# Fitting a minibinder to a molybdenum cofactor carrier

This site on the molybdenum cofactor carrier from Glomeromycetes offers little hydrophobic surface. It consists mostly of loops, where acidic and basic side chains mix with exposed backbone and a few nonpolar residues. A binder has to repay the cost of stripping water from those polar groups while accommodating both kinds of charge.

Target sequence: MSKPKFTIRSDGQFGADIGALDAAMEFNETNKSFILEITGWCPKGRRAEGAKIDKKYPLKETTTNNYNQAIEQNIKDSDGTLILLLEGNDADKETTHAIEKAKEFNKPSRTIILSNDSQENINQTLNWLKDTNIEHLNVKGPRESNTSGIGEKTHSFILDLLKELSTNPDFFKK

Starting minibinder, 70 residues: QKPTKAEKVLIKFKAAQRYQKPEPEQIENFNKFLDLLENGGEEDIKEFFKSLEDEDEKETFKDFLEDDDQ

Predicted complex (target, then binder):
Amino acid sequence: MSKPKFTIRSDGQFGADIGALDAAMEFNETNKSFILEITGWCPKGRRAEGAKIDKKYPLKETTTNNYNQAIEQNIKDSDGTLILLLEGNDADKETTHAIEKAKEFNKPSRTIILSNDSQENINQTLNWLKDTNIEHLNVKGPRESNTSGIGEKTHSFILDLLKELSTNPDFFKK
Amino acid sequence: QKPTKAEKVLIKFKAAQRYQKPEPEQIENFNKFLDLLENGGEEDIKEFFKSLEDEDEKETFKDFLEDDDQ
Repeated sequence: MSKPKFTIRSDGQFGADIGALDAAMEFNETNKSFILEITGWCPKGRRAEGAKIDKKYPLKETTTNNYNQAIEQNIKDSDGTLILLLEGNDADKETTHAIEKAKEFNKPSRTIILSNDSQENINQTLNWLKDTNIEHLNVKGPRESNTSGIGEKTHSFILDLLKELSTNPDFFKK
Repeated sequence: QKPTKAEKVLIKFKAAQRYQKPEPEQIENFNKFLDLLENGGEEDIKEFFKSLEDEDEKETFKDFLEDDDQ
């Protein structure tokens, strides 16, 4: 029997997006449970707030350096978009754009407010992934420059989510 | 109370440092740029951009100036 497959993608910006990629890459170092693909689109030139996204992140470049082109392409290439916010902080402009484009493209999106109750957030996310039949997940959230701490919180959340997937054989049953 | 251009740029640079360690030359050029934003004028900024030999370096500093609230 072939192993089930799941995909994590993001645009790799500093904050939630790169935190998700870091978590997925960390999980994959010892993962033997399912095939985890790690991918995504970033702006031309691997652009990120005055830096270049490290080549260790397995991202493809869009045709322009426009941040929104990468955001939109990641939504289009996904089954759904998970939006991660911190309690007490609103979505930044890019995160709001992602929510709007997911609706425009008829792609599911789900917003989770990261908090101290991580197990409830994990359960809600797993149920959403299964109920909407998501196998290719785009992860989006605010930049670290707009929401300090979001990268670390996203890292922890995505790592825990993937660990739960690895121990939940019922998730992959349709 | 809105942050100044220099404050916005500094916030971006510090956030990036959480994920990638900058090279010493990047820090040096960043500090020159920050000083010009705080203490210089349009001609000083223009001269800074002319002093950059690499198009990638120019794009880096243009990216710092892009408006986050569009």

All structures and binding effects described here are computed, not measured.

Helix 1 of the starting binder lies against target F14, I18, E144 and S145, while helix 4 meets target R47, E49 and G50. Each variant is built from and compared with the parent, meaning the best design so far.

## A15->N

If A15->N is applied to the binder, binding is predicted to go down. In the parent, A15 on helix 1 rests against target E144 and S145, but the variant cannot be placed reliably on the target. A larger, polar amide may fit poorly where a methyl group sits. The parent keeps A15.

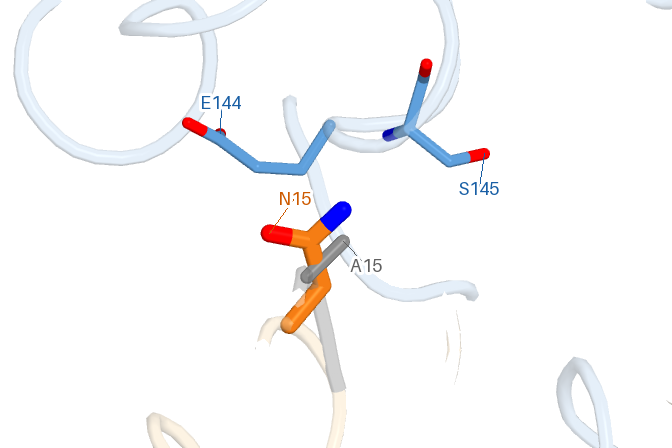
A15->N is shown with the old side chain in gray, the new one in orange, and target E144 and S145 in blue. Throughout, dashed lines are the polar contacts of just the one model drawn; a bond that most other predictions lack is treated as absent in the text.

## A16->Y, D56->E, D63->M and E66->Q

Carrying A16->Y, D56->E, D63->M and E66->Q, the binder is impaired in predicted binding relative to the parent. Parent A16 touches target F14, D56 grazes target K52, and D63 and E66 form salt bridges with target R47. The variant's binding mode is uncertain. Neutralizing the arginine's partners is a plausible cause, though no single mutation can be blamed, and none is kept.

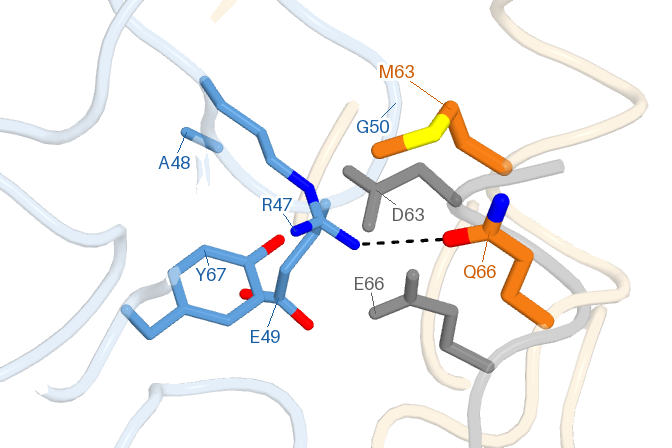
D63->M and E66->Q are shown with target R47, E49, G50 and Y67.

## A16->G, D68->K, D69->L and Q70->N

Here A16->G, D68->K, D69->L and Q70->N together lower predicted binding. The parent's tail only brushes the target, with D68 near target R143 and both D69 and Q70 near target K93. Glycine removes the methyl that meets target F14 and may loosen helix 1. With no dependable model of this complex, that remains a guess, and the parent stands.

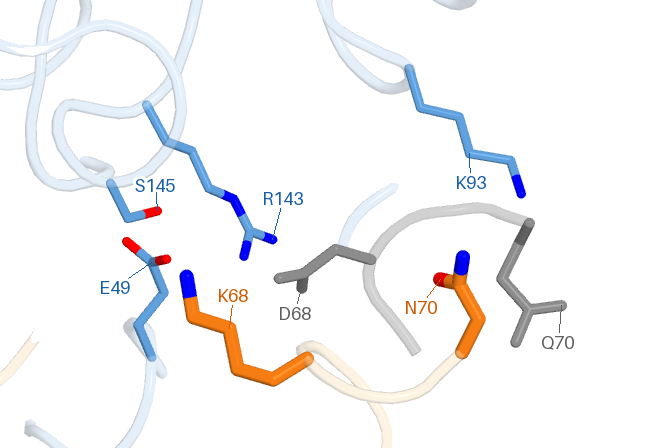
Q70->N and D68->K are laid onto the parent's pose, with target E49, K93, R143 and S145.

## Y19->S

If Y19->S is tested, it is expected to come out behind the parent. Y19 on helix 1 lies against target F14, I18 and E144 and hydrogen bonds to that glutamate. The serine variant has no well-defined placement. It keeps a hydroxyl but probably lacks the reach and surface to cover this nonpolar patch, so Y19 stays.

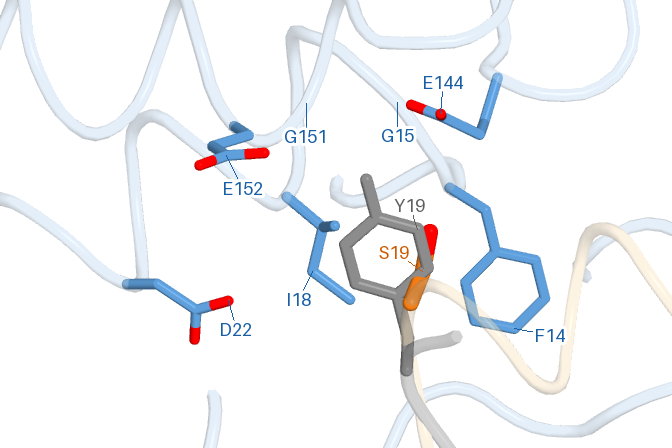
Y19->S is shown with target F14, G15, I18 and E144.

## I11->S, Y19->R, Q20->W and D63->W

If I11->S, Y19->R, Q20->W and D63->W are applied, computed binding goes down. In the parent, I11 touches target S145, and loop residue Q20 meets target F14 and hydrogen bonds to the backbone of target K52. The variant replaces both, along with the Y19 ring and the D63 charge, and its own contacts cannot be assigned. The effects are inseparable, and the set is dropped.

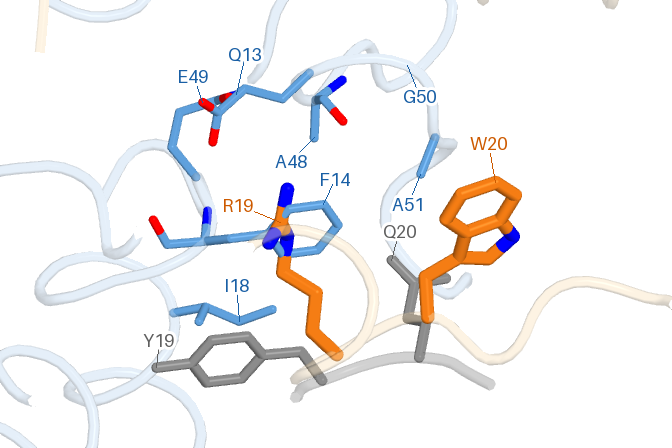
Y19->R and Q20->W are laid onto the parent's pose, with target F14, I18, E49 and G50.

## D63->P

Carrying D63->P, the binder is predicted to bind less well than the parent. D63 on helix 4 pairs with target R47 and hydrogen bonds to target Y67 and the backbone of target E49 and G50. The variant yields no trustworthy complex. Proline removes the carboxylate and can distort a helix, and either could explain the loss. D63 is retained.

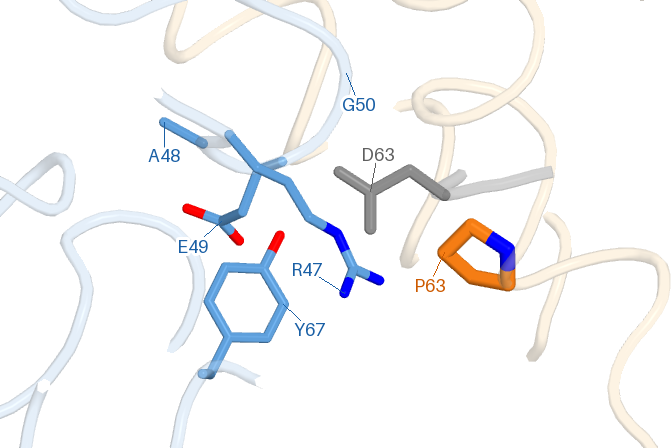
D63->P is laid onto the parent's pose, with target R47, E49, G50 and Y67.

## A15->L, A16->S, R18->H and Q20->M

Here A15->L, A16->S, R18->H and Q20->M lower modelled binding. Parent A15 sits against target E144 and S145, A16 and Q20 meet target F14, and R18 forms a salt bridge with target E144 and a hydrogen bond to target S148. How the variant docks is unclear. Leucine may crowd the interface, and the mostly neutral histidine may pair poorly with glutamate, but neither effect is isolated. The starting design remains the parent.

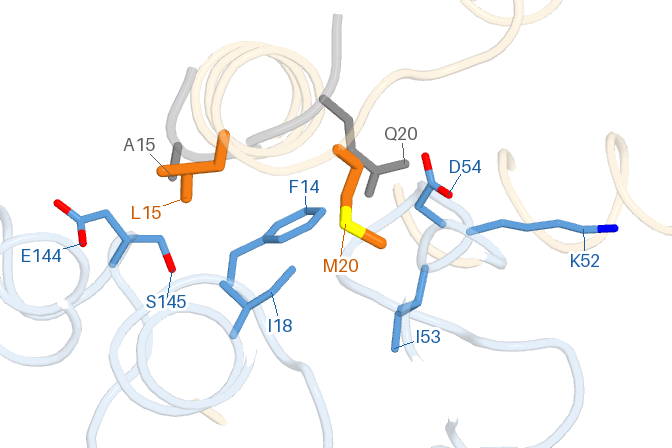
Q20->M and A15->L are shown with target F14, K52, D54, E144 and S145.

## D68->L

If D68->L is tested, it is expected to come out far ahead of the parent. D68 on helix 4 only skims target R143, and L68 has no persistent target contact. The binder shifts, however: K12 gains packing and a salt bridge with target E49, and Y19 reaches target G15, while D63 gives up its packing against target E49 and its hydrogen bond to target Y67.

The benefit therefore seems indirect. Leucine favors helices more than aspartate does and may steady the acidic end of helix 4, though the contacts do not establish this. This variant becomes the parent.

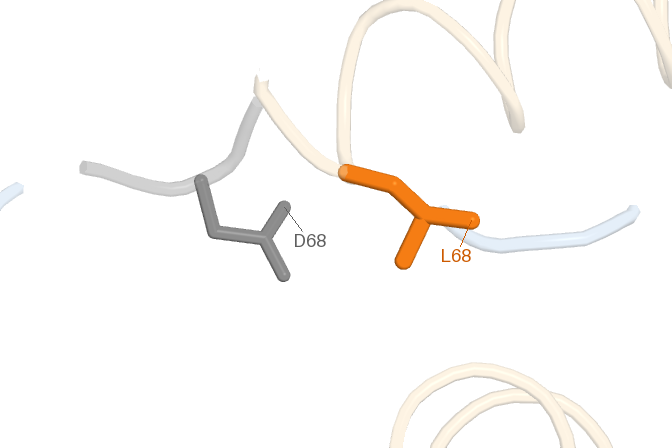
D68->L is shown with the old binder laid onto the new pose and no target residue close enough to draw.

## T60->N

If T60->N is applied, predicted binding goes up. T60 on helix 4 contacts target G50 and A51, and N60 keeps these while extending to target K52. Binder Y19 loses its contact with target G15. The unbranched base and polar tip of asparagine may suit this loop, with its exposed backbone, better than threonine does. N60 is carried forward with L68.

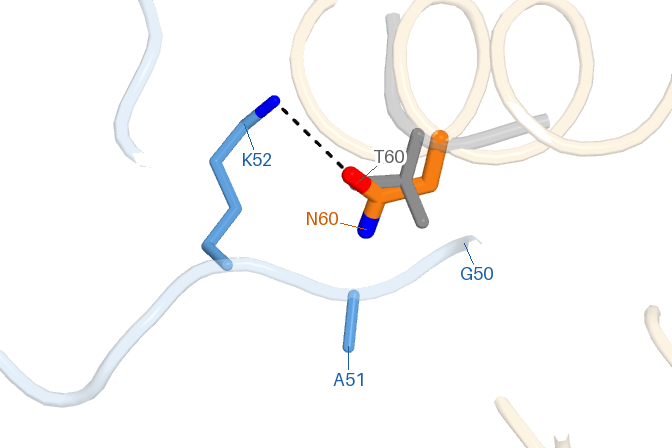
T60->N is shown with target G50, A51 and K52.

## Q20->M

Carrying Q20->M, the binder is weaker than the parent in computed binding. Q20 now lies against target F14 and D54 and hydrogen bonds to the backbone of target K52 and D54. M20 keeps only the contact with target F14. In this setting, methionine apparently gives up the amide's hydrogen bonds without adding packing in return. The parent is unchanged.

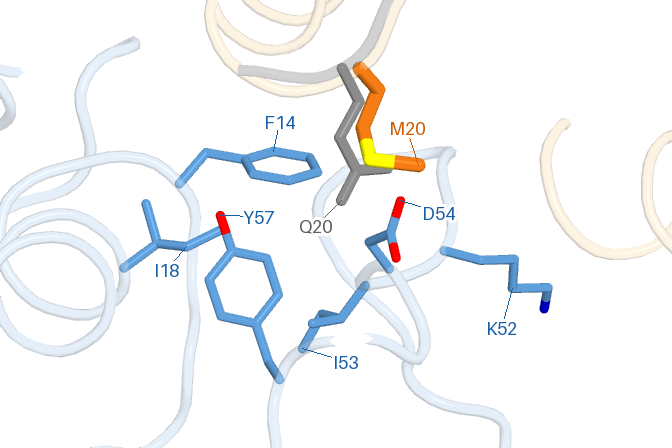
Q20->M is shown with target F14, K52, I53 and D54.

## F33->L

Here F33->L sharply lowers predicted binding. Neither side chain at this helix 2 position makes lasting contact with the target. Yet binder E59 loses its salt bridge to target K52, and N60 loses its packing against target A51 and K52. The phenylalanine may support the fold that positions helix 4, and it stays.

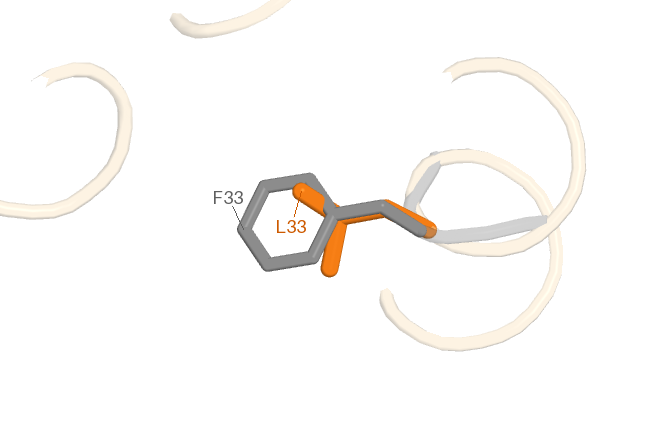
F33->L is shown with the old binder laid onto the new pose and no target residue near enough to draw.

## F64->P

If F64->P is tested, it is predicted to fall far behind the parent. F64 on helix 4 covers target E49 and G50, whereas the variant finds no convincing docked position. Proline probably costs both nonpolar surface and helical regularity next to binder D63. The mutation is discarded.

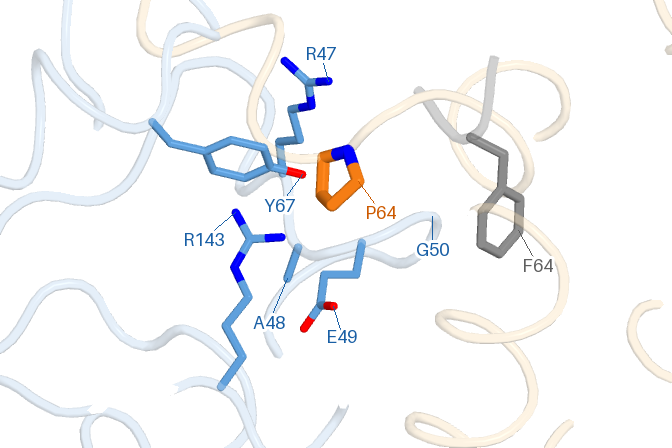
F64->P is laid onto the parent's pose, with target R47, E49, G50 and R143.

## A15->E, Y19->P, Q20->N and E66->D

If A15->E, Y19->P, Q20->N and E66->D are applied, modelled binding drops steeply. The new contacts are uncertain, but the old ones suggest reasons. Glutamate puts an acid where A15 meets target E144, and proline removes the ring covering target F14 and I18. The other mutations shorten the side chains that reach the target backbone at K52 and D54 (Q20) and target R47 and N65 (E66). Any of these could contribute, and none is kept.

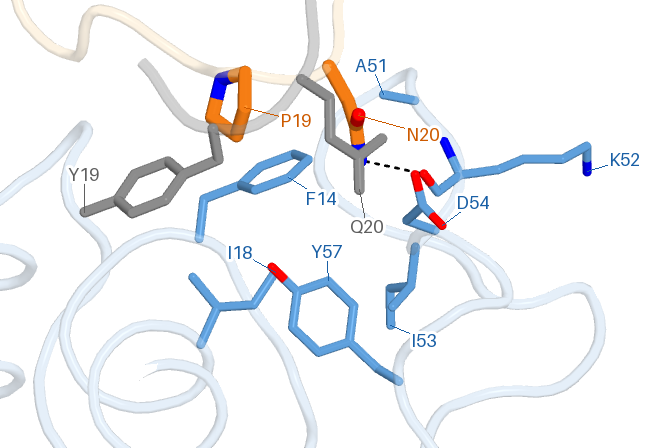
Y19->P and Q20->N are shown with target F14, I18, K52 and D54.

## I11->P, Q20->M, P22->F and F64->L

Carrying I11->P, Q20->M, P22->F and F64->L, the binder improves on the parent in predicted binding. P11 touches target S145 as I11 does. M20 lacks the hydrogen bonds of Q20 but lies against target I53 as well as F14 and D54. Binder loop position 22, previously without stable contact, now grazes target G50 and A51. L64 keeps the contact with target G50 but not E49.

Elsewhere, D63 gains a backbone hydrogen bond to target R47, Y19 loses its hydrogen bond to target E144, and N60 loses its packing against target K52. Since Q20->M alone is unfavorable, its companions may either help it pack or outweigh its cost. All four mutations pass into the new parent.

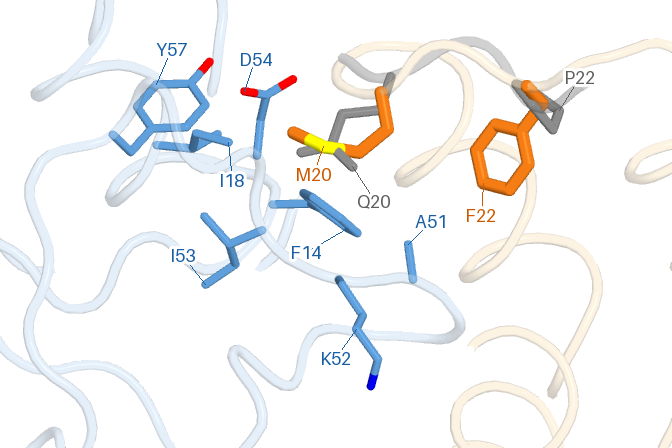
Q20->M and P22->F are shown with target F14, A51, I53 and D54.

## L64->N

Here L64->N greatly lowers computed binding. L64 rests on target G50, while the variant has no reliable bound arrangement. Asparagine is close to leucine in size but is polar and less suited to helices, which suggests that this position needs a nonpolar, helix-compatible residue. L64 stays.

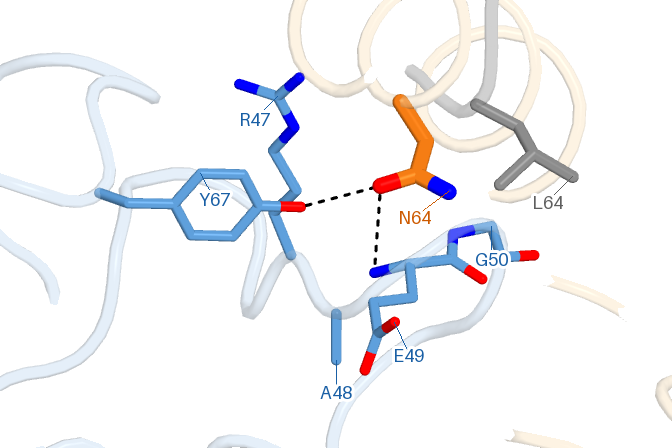
L64->N is shown with target R47, E49, G50 and Y67.

## D56->N

If D56->N is tested, it is expected to come out about level with the parent. Both side chains at this helix 4 position lie against target K52, and binder N60 regains its packing on that lysine. The charge at position 56 seems dispensable, perhaps because binder E59 supplies the salt bridge. The parent keeps D56.

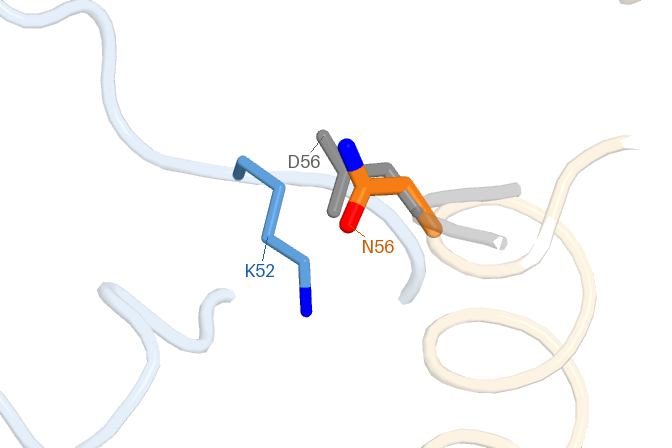
D56->N is shown with target K52.

## The resulting design

The best design overall carries I11->P, Q20->M, P22->F, T60->N, F64->L and D68->L. It is predicted to bind far better than the start, and its interface is modelled with confidence.

Final sequence: QKPTKAEKVLPKFKAAQRYMKFEPEQIENFNKFLDLLENGGEEDIKEFFKSLEDEDEKENFKDLLEDLDQ

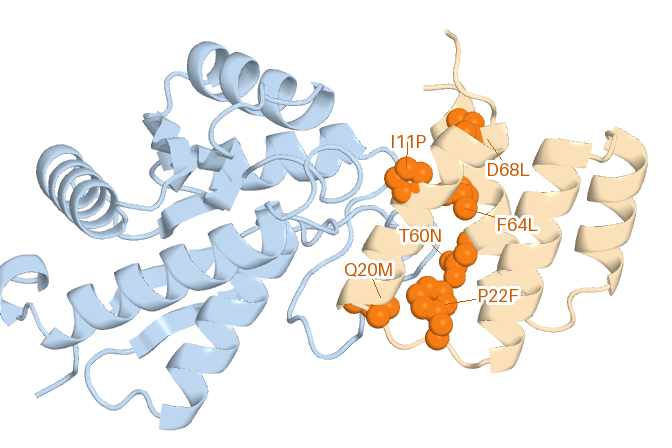
The whole final complex is shown with the target in pale blue, the binder in pale orange, and side chains that differ from the start as orange spheres.

## What this target wants from a binder

On binder helix 1, the predictions favor alanines at 15 and 16, close against target E144, S145 and F14, and an aromatic Y19 over target F14 and I18. Single mutations support the choices at 15 and 19, whereas 16 changes only in combinations. Basic K12 and R18 pair with target E49 and E144, although K12 also lies near the like charge of target R143. In the adjoining loop, methionine at 20 is favored only as part of the set with P11, F22 and L64.

On helix 4, the favored model surrounds target R47 with the acids D63, E66 and D67, and engages target K52 through a salt bridge from E59 and a hydrogen bond from N60. Position 64 calls for a hydrophobic side chain over target G50, while 56 accepts an acid or an amide. Outside the contact surface, the predictions strongly prefer leucine to aspartate at 68 and phenylalanine to leucine at 33.

The predictions argue against proline at 63 or 64, asparagine at 15 or 64, and removal of the ring at 19 or 33.